# Substitutions in a minibinder against a Caulobacterales Tat pathway signal protein

An exposed β-strand poses a double chemical problem: its backbone needs hydrogen-bond partners, while the surrounding side chains, some nonpolar and some charged, each need a compatible surface. The site examined here, on a Tat pathway signal protein from Caulobacterales, presented this problem to an 81-residue minibinder. All structures and outcomes were computed, and none was verified experimentally.

Target sequence: MRRRDLLAVLALASIAPARALAEDKNKKKKSGGENYIPIDPITGTTNKGGGRRGVLSVDCGLQIDDPKLREYAEQSMPRLRAAYVQSMQTYAAGLAPGAEPNIDFIVQALQRQTDLVLKRPGAKLLMGAVVVN

Starting binder sequence: EHLYFYSSPYSPEIRRKLIRLKRLALSYREDFSYKEIALIYRIIFRDLMLKILNGKNTNEGLKELKDEKAREIYKKFFKEN

Computed backbone of the complex, before any changes:
């Protein structure tokens, strides 16, 4: 996988769906396929004490069963990421040096931002690993 | 330098897989820093979610992993072969 093929492939794939939307009313079947949308890691700057700074990094994605909401979420990804970044920067800045992050709080905060940006529930935030340096 | 794993809201089946992934990735701690383990975990986690939730038989994460020991973690987790 050379030349950042993963990123380039994702960009090229987003171009193709427009033609399919114009022609296929029957492709909307009961299949639950393609429910998960990966999200690039969200980071925030932490305070290590003594004027030193660190990084809080959060991995996540969205599970969205409704195809229309999934399409809206993909279109809204820049706004979602902006909200997530702001939330994590705020949380990271308030984290005391050496303190353990409250993972359940982070999940709930990002879930709230997801619902706000998408203007409805139905997109479930799934979190993977969290790193604090 | 601290790495945290989240498994609480997942079904018991997914939770078991994530715990296994965590243990497997950390077993390579002599080969990888915590940041590197977090990256490996993230890539495998993404492919796992795509397989479970989207029904996709994808190996895109394996292609992203260039280090042979990182690829070994991936292959062991998915029991390829």
């Amino acid at each position: 996988m050379r030349r950042r093929d993963l990123l380039a492939v994702l960009a090229l794939a987003s171009i193709a769906p427009a033609r399919a939307l114009a022609e296929d009313k029957n492709k909307k079947k009961k299949s639950g396929g393609e429910n998960y949308i990966p999200i690039d890691p969200i980071t925030g700057t932490t305070n290590k004490g003594g004027g030193r700074r660190g990084v809080l990094s959060v991995d996540c994605g969205l599970q969205i069963d409704d195809p229309k909401l999934r399409e809206y979420a993909e279109q809204s990804m820049p706004r979602l990421r902006a909200a997530y970044v702001q939330s994590m920067q705020t949380y990271a800045a308030g984290l005391a040096p050496g303190a353990e992050p409250n993972i359940d709080f982070i999940v709930q905060a990002l879930q709230r931002q997801t619902d706000l940006v998408l203007k409805r529930p139905g997109a479930k935030l799934l979190m993977g690993a969290v790193v604090v340096n | 330098e601290h790495l945290y794993f989240y498994s609480s809201p997942y079904s018991p089946e997914i939770r078991r897989k994530l715990i296994r992934l965590k243990r497997l990735a950390l077993s390579y701690r002599e080969d990888f820093s915590y940041k590197e383990i977090a990256l490996i975990y993230r890539i495998i986690f993404r492919d796992l979610m795509l397989k479970i939730l989207n029904g996709k038989n994808t190996n895109e994460g394996l292609k992203e992993l260039k280090d042979e020991k990182a690829r070994e973690i991936y292959k062991k987790f998915f029991k390829e072969n």

In the starting model, His2, Tyr4 and Tyr6 of the binder's first strand paired with the backbone of target Val132, Val130 and Gly128, respectively. The binder's second helix lay across target Tyr36, Pro38, Pro41 and Asp59. Each design was made from and compared with the baseline, meaning the best design up to that point, and substitutions were carried forward only where stated.

## R42H and M49T

Taken together, R42H and M49T appeared to strongly disfavor binding in the prediction. In the baseline's second helix, Arg42 lay against target Pro41 and Asp59, and Met49 against target Tyr36. The variant could not be placed reliably on the target, and this design alone did not separate the two substitutions.

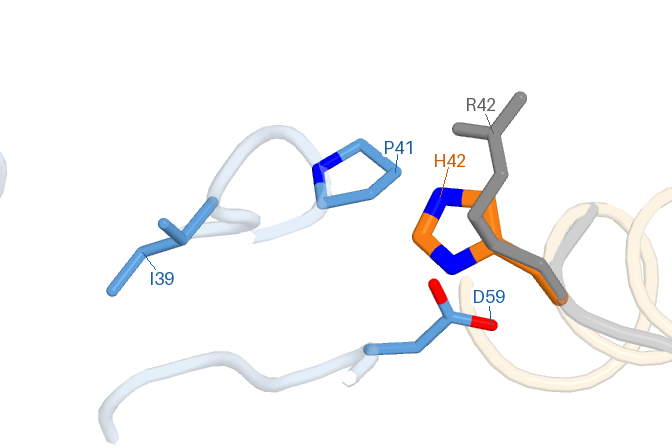
R42H, overlaid on the baseline pose near target Ile39, Pro41 and Asp59, with the old side chain in gray, the new one in orange and target residues in blue. Each close-up shows one of several predicted models, with close polar atoms joined by dashes; some don't hold up in repeat predictions, and the text doesn't count them.

## K66F

K66F in the binder was expected to lower affinity for the target. Neither residue at this loop position held a steady contact, but the pose shifted. Binder Phe32 met target Leu6, and binder Glu36 and Tyr74 met target Arg3, while binder Asn54 lost its packing against target Glu34 and Tyr36 and its hydrogen bond to the latter. The effect was presumably indirect.

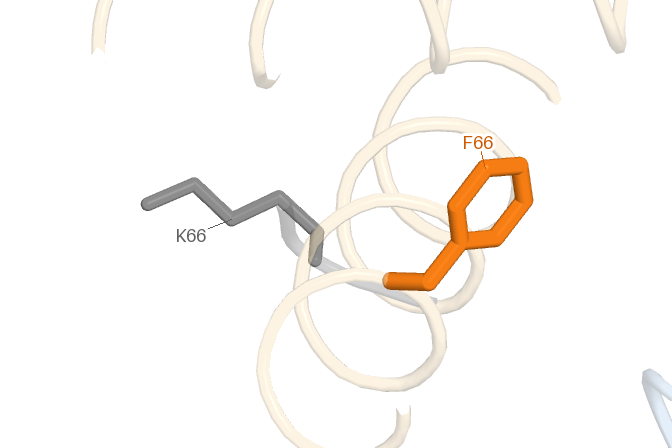
K66F, with the old binder overlaid on the new pose and no target residue close enough to draw.

## K56R

Introducing K56R into the binder left its predicted affinity unchanged. Loop residue Lys56 rested against target Glu34, and arginine kept that contact and added a salt bridge. Ion pairs between flexible loops compete with water, which may explain the lack of benefit.

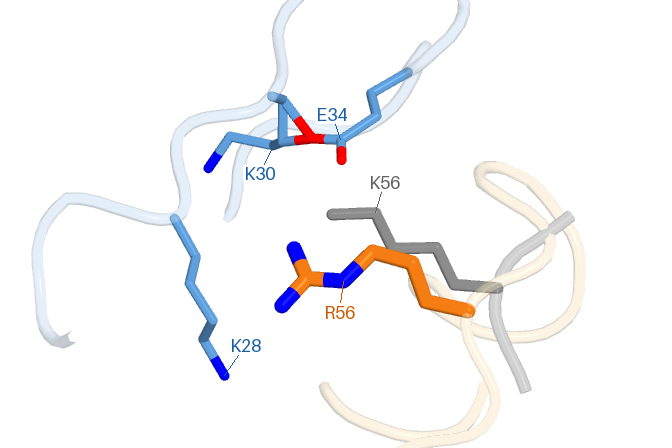
The target bound by the K56R variant, showing target Lys28, Lys30 and Glu34.

## K63V

Taken on its own, K63V appeared to be binding-neutral in the model. The pose shifted, but neither lysine nor valine at this position in the third helix engaged the target consistently.

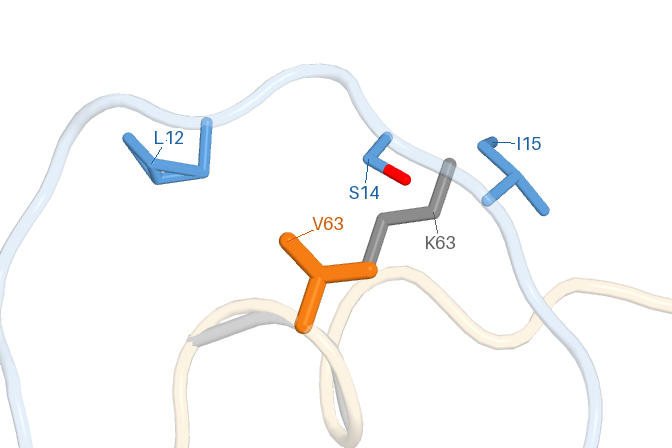
K63V near target Leu12, Ser14 and Ile15, with the old binder overlaid on the new pose.

## K35T

K35T in the binder's second helix was expected to leave affinity intact. Lysine had grazed target Asn133 and threonine grazed target Val131, so one marginal contact was exchanged for another.

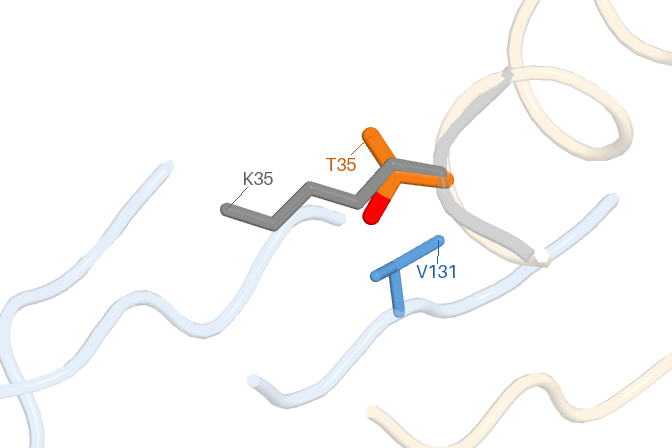
K35T near target Val131, with the old binder overlaid on the new pose.

## N54T

Introducing N54T decreased the binder's predicted affinity. Asn54, at the end of the second helix, had packed against target Glu34 and Tyr36 and hydrogen-bonded to the backbone of target Asn35 and Tyr36. The variant had no dependable pose. Threonine branches close to the main chain and may have fitted this local geometry poorly.

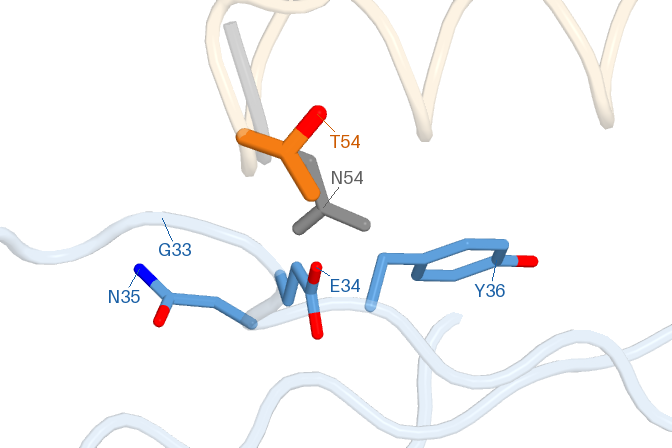
N54T, overlaid on the baseline pose beside target Gly33 through Tyr36.

## N54E

On its own, N54E appeared to disfavor modelled binding, and the binder's placement was again uncertain. Glutamate is longer than asparagine, cannot donate side-chain hydrogen bonds to the target backbone, and would bring negative charge near target Glu34. Any of these could have contributed.

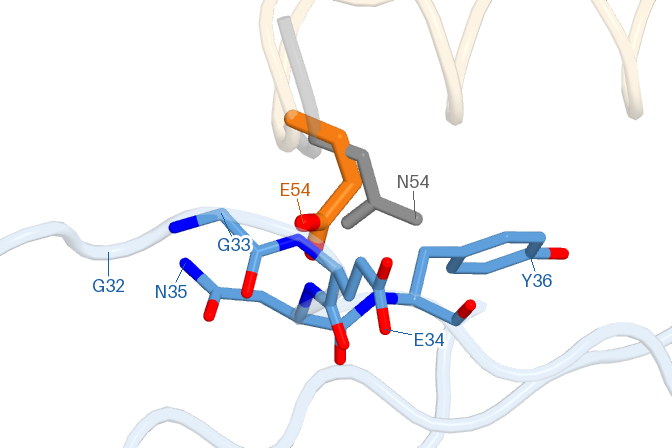
N54E, overlaid on the baseline pose beside target Gly32 through Tyr36.

## N54Y and K66F

N54Y and K66F together were expected to lower affinity sharply. A bulky ring replaced the amide that had bonded to target Asn35 and Tyr36, and no reliable complex emerged. The loss exceeded that of the K66F loop substitution alone, suggesting that tyrosine added a penalty, although it was not tested separately.

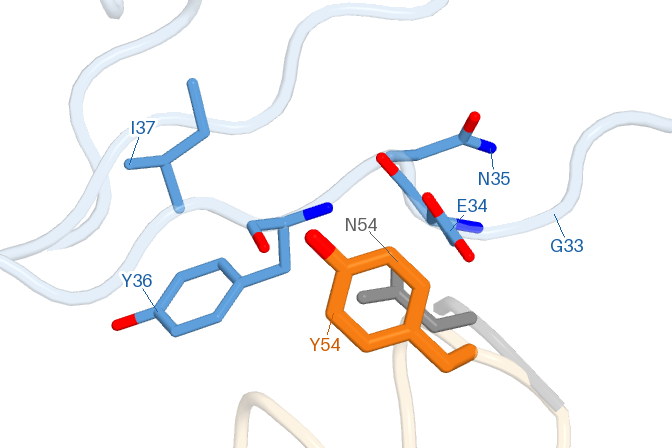
N54Y, overlaid on the baseline pose beside target Gly33 through Ile37.

## N54G

Introducing N54G left the computed affinity unchanged. The asparagine contacts disappeared, but glycine formed backbone-to-backbone hydrogen bonds with target Gly33 and Glu34. The amide was therefore dispensable. Asparagine and glycine both readily adopt backbone conformations common at helix ends, which may be why they suited a position where threonine and glutamate fared worse.

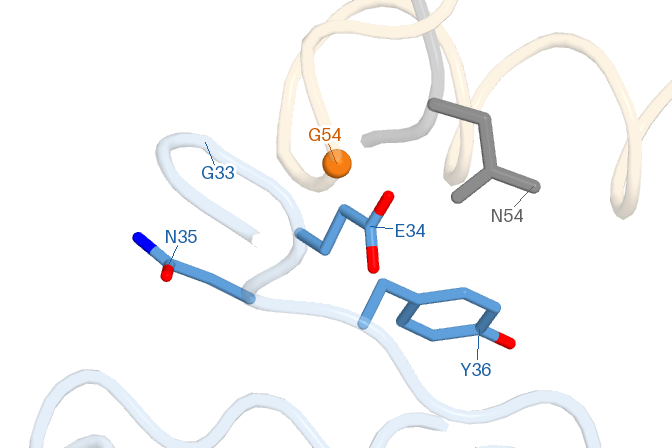
The target bound by the N54G variant, showing target Gly33 through Tyr36.

## R42H

Taken on its own, R42H appeared to be binding-neutral in the prediction. Histidine preserved the packing against target Pro41 and Asp59 and hydrogen-bonded to Asp59. By inference, the large loss in the earlier pair arose from M49T, alone or in combination, perhaps because threonine was too short to cover target Tyr36.

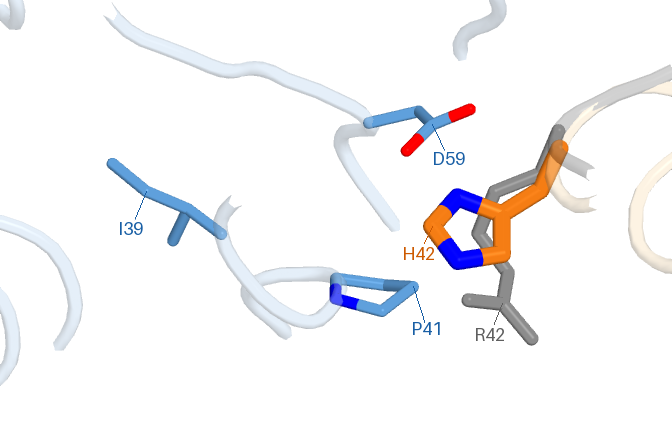
The target bound by the R42H variant, showing target Ile39, Pro41 and Asp59.

## K56H

K56H in the binder was expected to preserve affinity. Where lysine had lain against target Glu34, histidine only brushed that residue and target Asp24. The loop apparently did not need a full positive charge here.

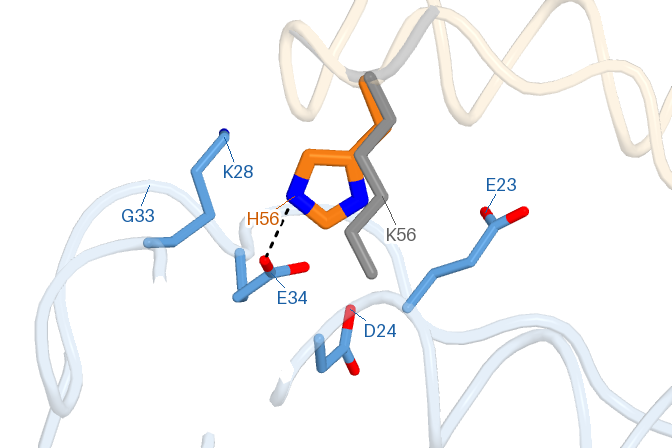
K56H near target Asp24, Lys28 and Glu34, with the old binder overlaid on the new pose.

## K56Y

Introducing K56Y left predicted affinity unchanged. Tyrosine gave up the contact with target Glu34 and found no stable replacement. Together with the arginine and histidine designs, this suggested that binder position 56 contributed little.

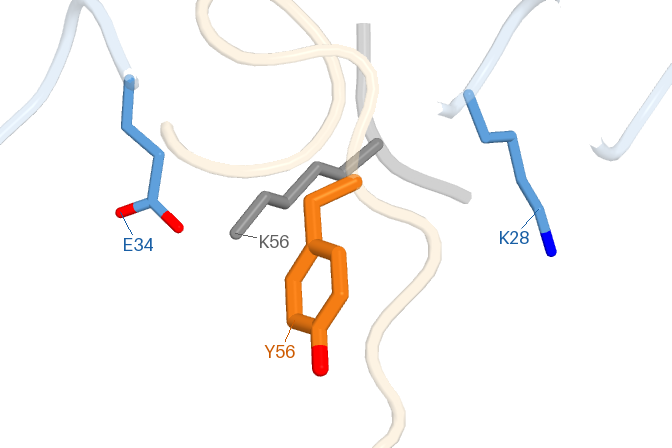
The target bound by the K56Y variant, showing target Lys28 and Glu34.

## R46Y and N54R

Taken together, R46Y and N54R appeared to disfavor modelled binding. In the second helix, position 46 exchanged packing against target Pro38 for a hydrogen bond to the backbone of target Ile39. Binder Arg54 lay against target Gly33 and Glu34 without asparagine's hydrogen bonds. The pose also shifted, and binder Tyr4 lost contact with target Ile103. Neither substitution could be assigned the loss alone.

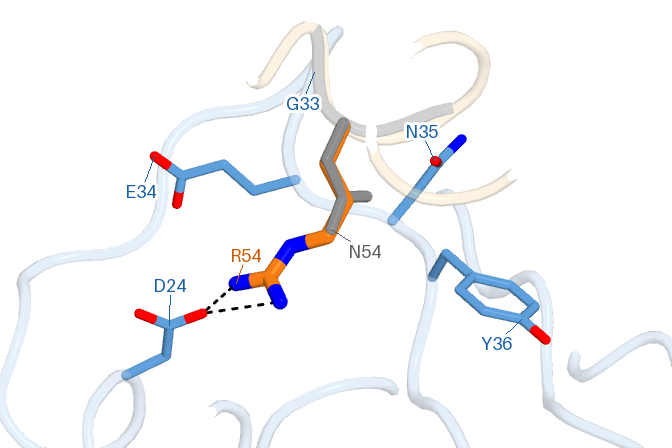
N54R near target Asp24 and Gly33 through Tyr36, with the old binder overlaid on the new pose.

## H2R

H2R in the binder's first strand was expected to leave affinity intact. Arginine retained the backbone pairing with target Val132, packed against target Gly98 and Val132, and hydrogen-bonded to the backbone of target Gly98 and Ala99. In the shifted pose, binder Asn54 also reached target Gly33. The cost of ordering a long side chain may have offset these additions.

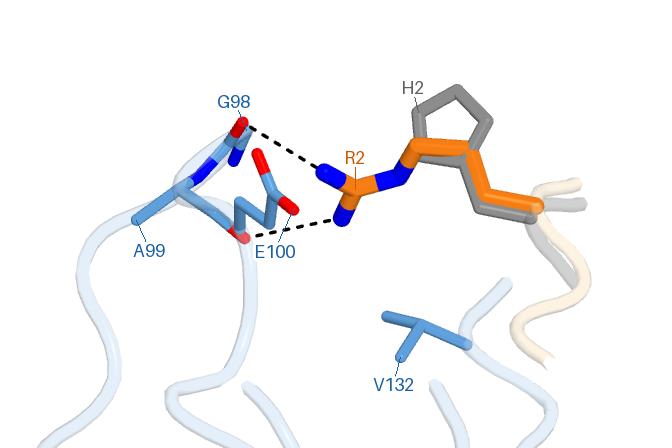
H2R near target Gly98, Ala99, Glu100 and Val132, with the old binder overlaid on the new pose.

## S7F

Introducing S7F increased the binder's predicted affinity, and this design became the baseline. Neither serine nor phenylalanine, in the loop after the first strand, made a persistent target contact. Binder Tyr6 even lost its packing against target Met127 and its backbone pairing with target Gly128. The contacts did not explain the improvement.

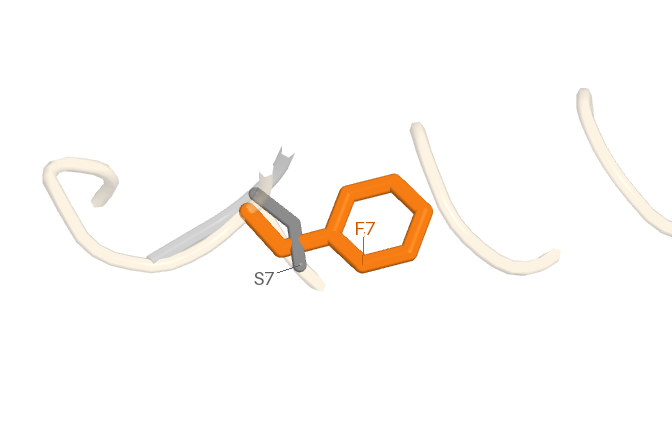
S7F, with no target residue close enough to draw.

## P9G

Taken on its own, P9G appeared to favor binding in the model, and it was carried forward with S7F. Proline in the same loop had only grazed target Lys124, whereas glycine hydrogen-bonded to it through the binder backbone. Binder Tyr6 regained target Met127 but lost a hydrogen bond to target Asp104. Removing the proline ring may have freed the loop to approach the target.

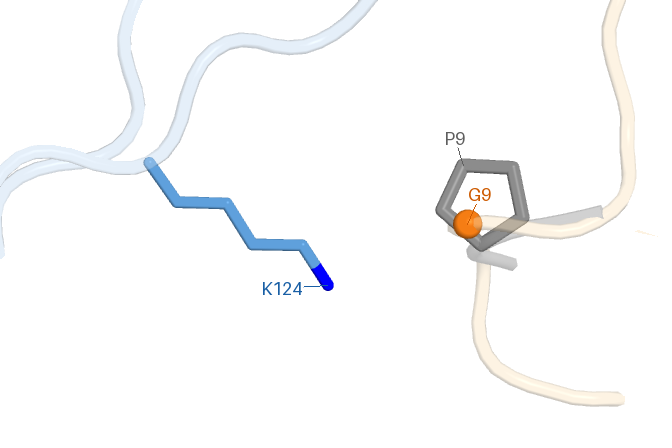
The target bound by the P9G variant, showing target Lys124.

## F45P

F45P in the binder was expected to lower affinity greatly. Phe45 had rested on target Gly128 from within the second helix, and the variant could not be positioned with confidence. Proline lacks the backbone NH that a helix uses for hydrogen bonding, so it probably distorted the helix as well as removing the aromatic contact.

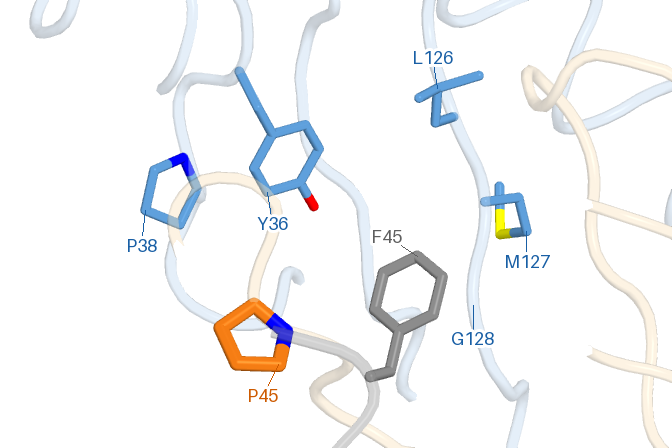
F45P, overlaid on the baseline pose near target Tyr36, Pro38 and Leu126 through Gly128.

## S8G and F45R

Introducing S8G and F45R greatly increased predicted affinity, and both entered the baseline. In the second helix, Arg45 kept phenylalanine's contact with target Gly128 and added a salt bridge to target Asp59 and a hydrogen bond to target Tyr36. In the loop, Ser8 had lightly touched target Asp104, and Gly8 lightly touched target Leu126.

Elsewhere, binder Tyr6 recovered its hydrogen bonds to target Asp104 and Gly128, binder Tyr10 gained packing against target Met127, and binder Leu50 lost contact with target Tyr36. Arginine plausibly suited this mixed surface because its aliphatic stem could pack while its charged tip reached polar partners. Glycine may also have helped the strand settle, and neither substitution was tested alone.

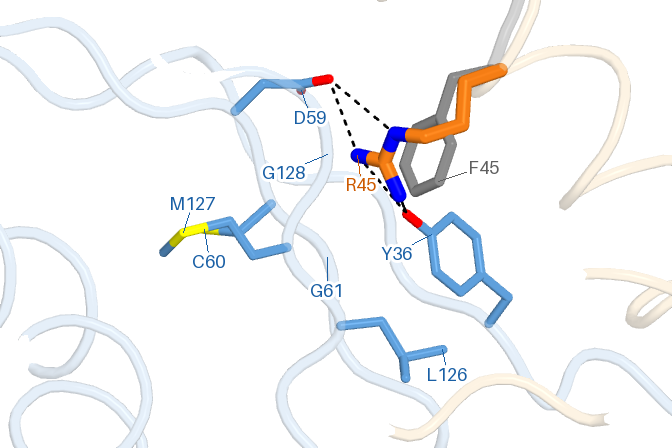
F45R near target Tyr36, Asp59 and Gly128, with the old binder overlaid on the new pose.

## L3K and Y4S

Taken together, L3K and Y4S appeared to strongly disfavor modelled binding. In the first strand, Leu3 had skimmed target Ala129 through Val131, while Tyr4 had packed against target Glu100, Pro101 and Ile103 and paired with the backbone of target Val130. No reliable pose remained. Loss of the aromatic ring was a plausible cause, but the added charge or a less stable strand could also have contributed.

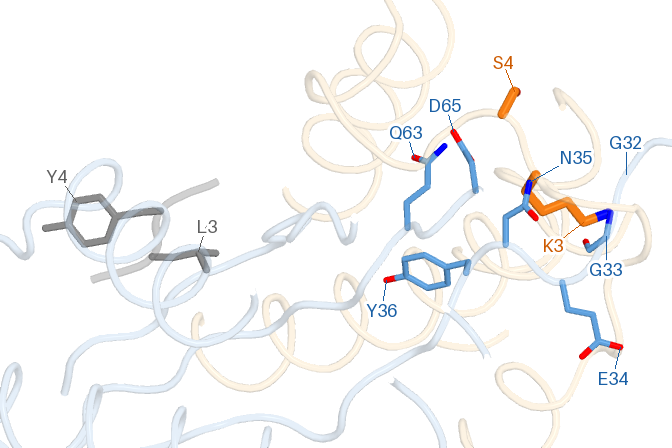
L3K and Y4S, overlaid on the baseline pose, with target Gly32 through Tyr36, Gln63 and Asp65 drawn.

## The design carrying S7F, S8G, P9G and F45R

The best design overall combined S7F, S8G, P9G and F45R. It was predicted to bind far better than the starting design, and its interface was modelled with confidence.

Final binder sequence: EHLYFYFGGYSPEIRRKLIRLKRLALSYREDFSYKEIALIYRIIRRDLMLKILNGKNTNEGLKELKDEKAREIYKKFFKEN

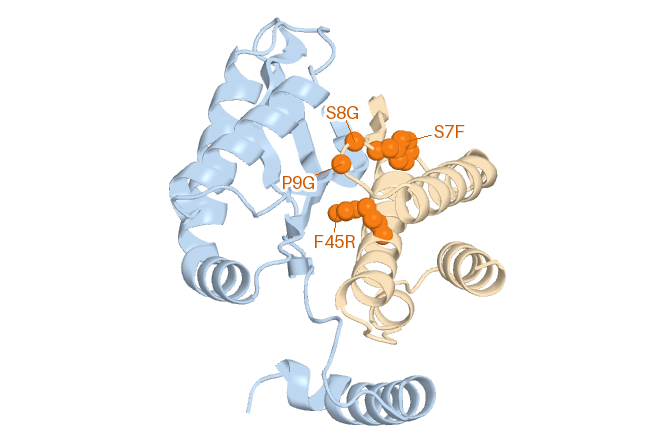
The whole final complex, with the target in pale blue, the binder in pale orange and side chains that differ from the start as orange spheres.

The predictions favored a binder strand paired with target Gly128, Val130 and Val132, accompanied by aromatic side chains. Binder Tyr4 covered target Pro101 and Ile103, Tyr6 covered target Ile103, Val107 and Met127, and Tyr10 covered target Leu126 and Met127. The intervening loop did best with phenylalanine at position 7, for unexplained reasons, and glycine at 8 and 9.

Along the second helix, the predictions favored arginine at position 45, tested alongside Gly8, reaching target Asp59 and Tyr36. Long nonpolar side chains at 49 and 53 covered that same target tyrosine. Position 42 accepted arginine or histidine, and position 54 did best with asparagine or glycine, each hydrogen-bonded to the target backbone.

The predictions disfavored proline within this helix, threonine or glutamate at 54, and phenylalanine at 66. They also disfavored the paired substitutions that put a bulky residue at 54, shortened Met49, or replaced Leu3 and Tyr4 with lysine and serine. The substitutions tried at binder positions 2, 35, 56 and 63 made little predicted difference, even where they added contacts.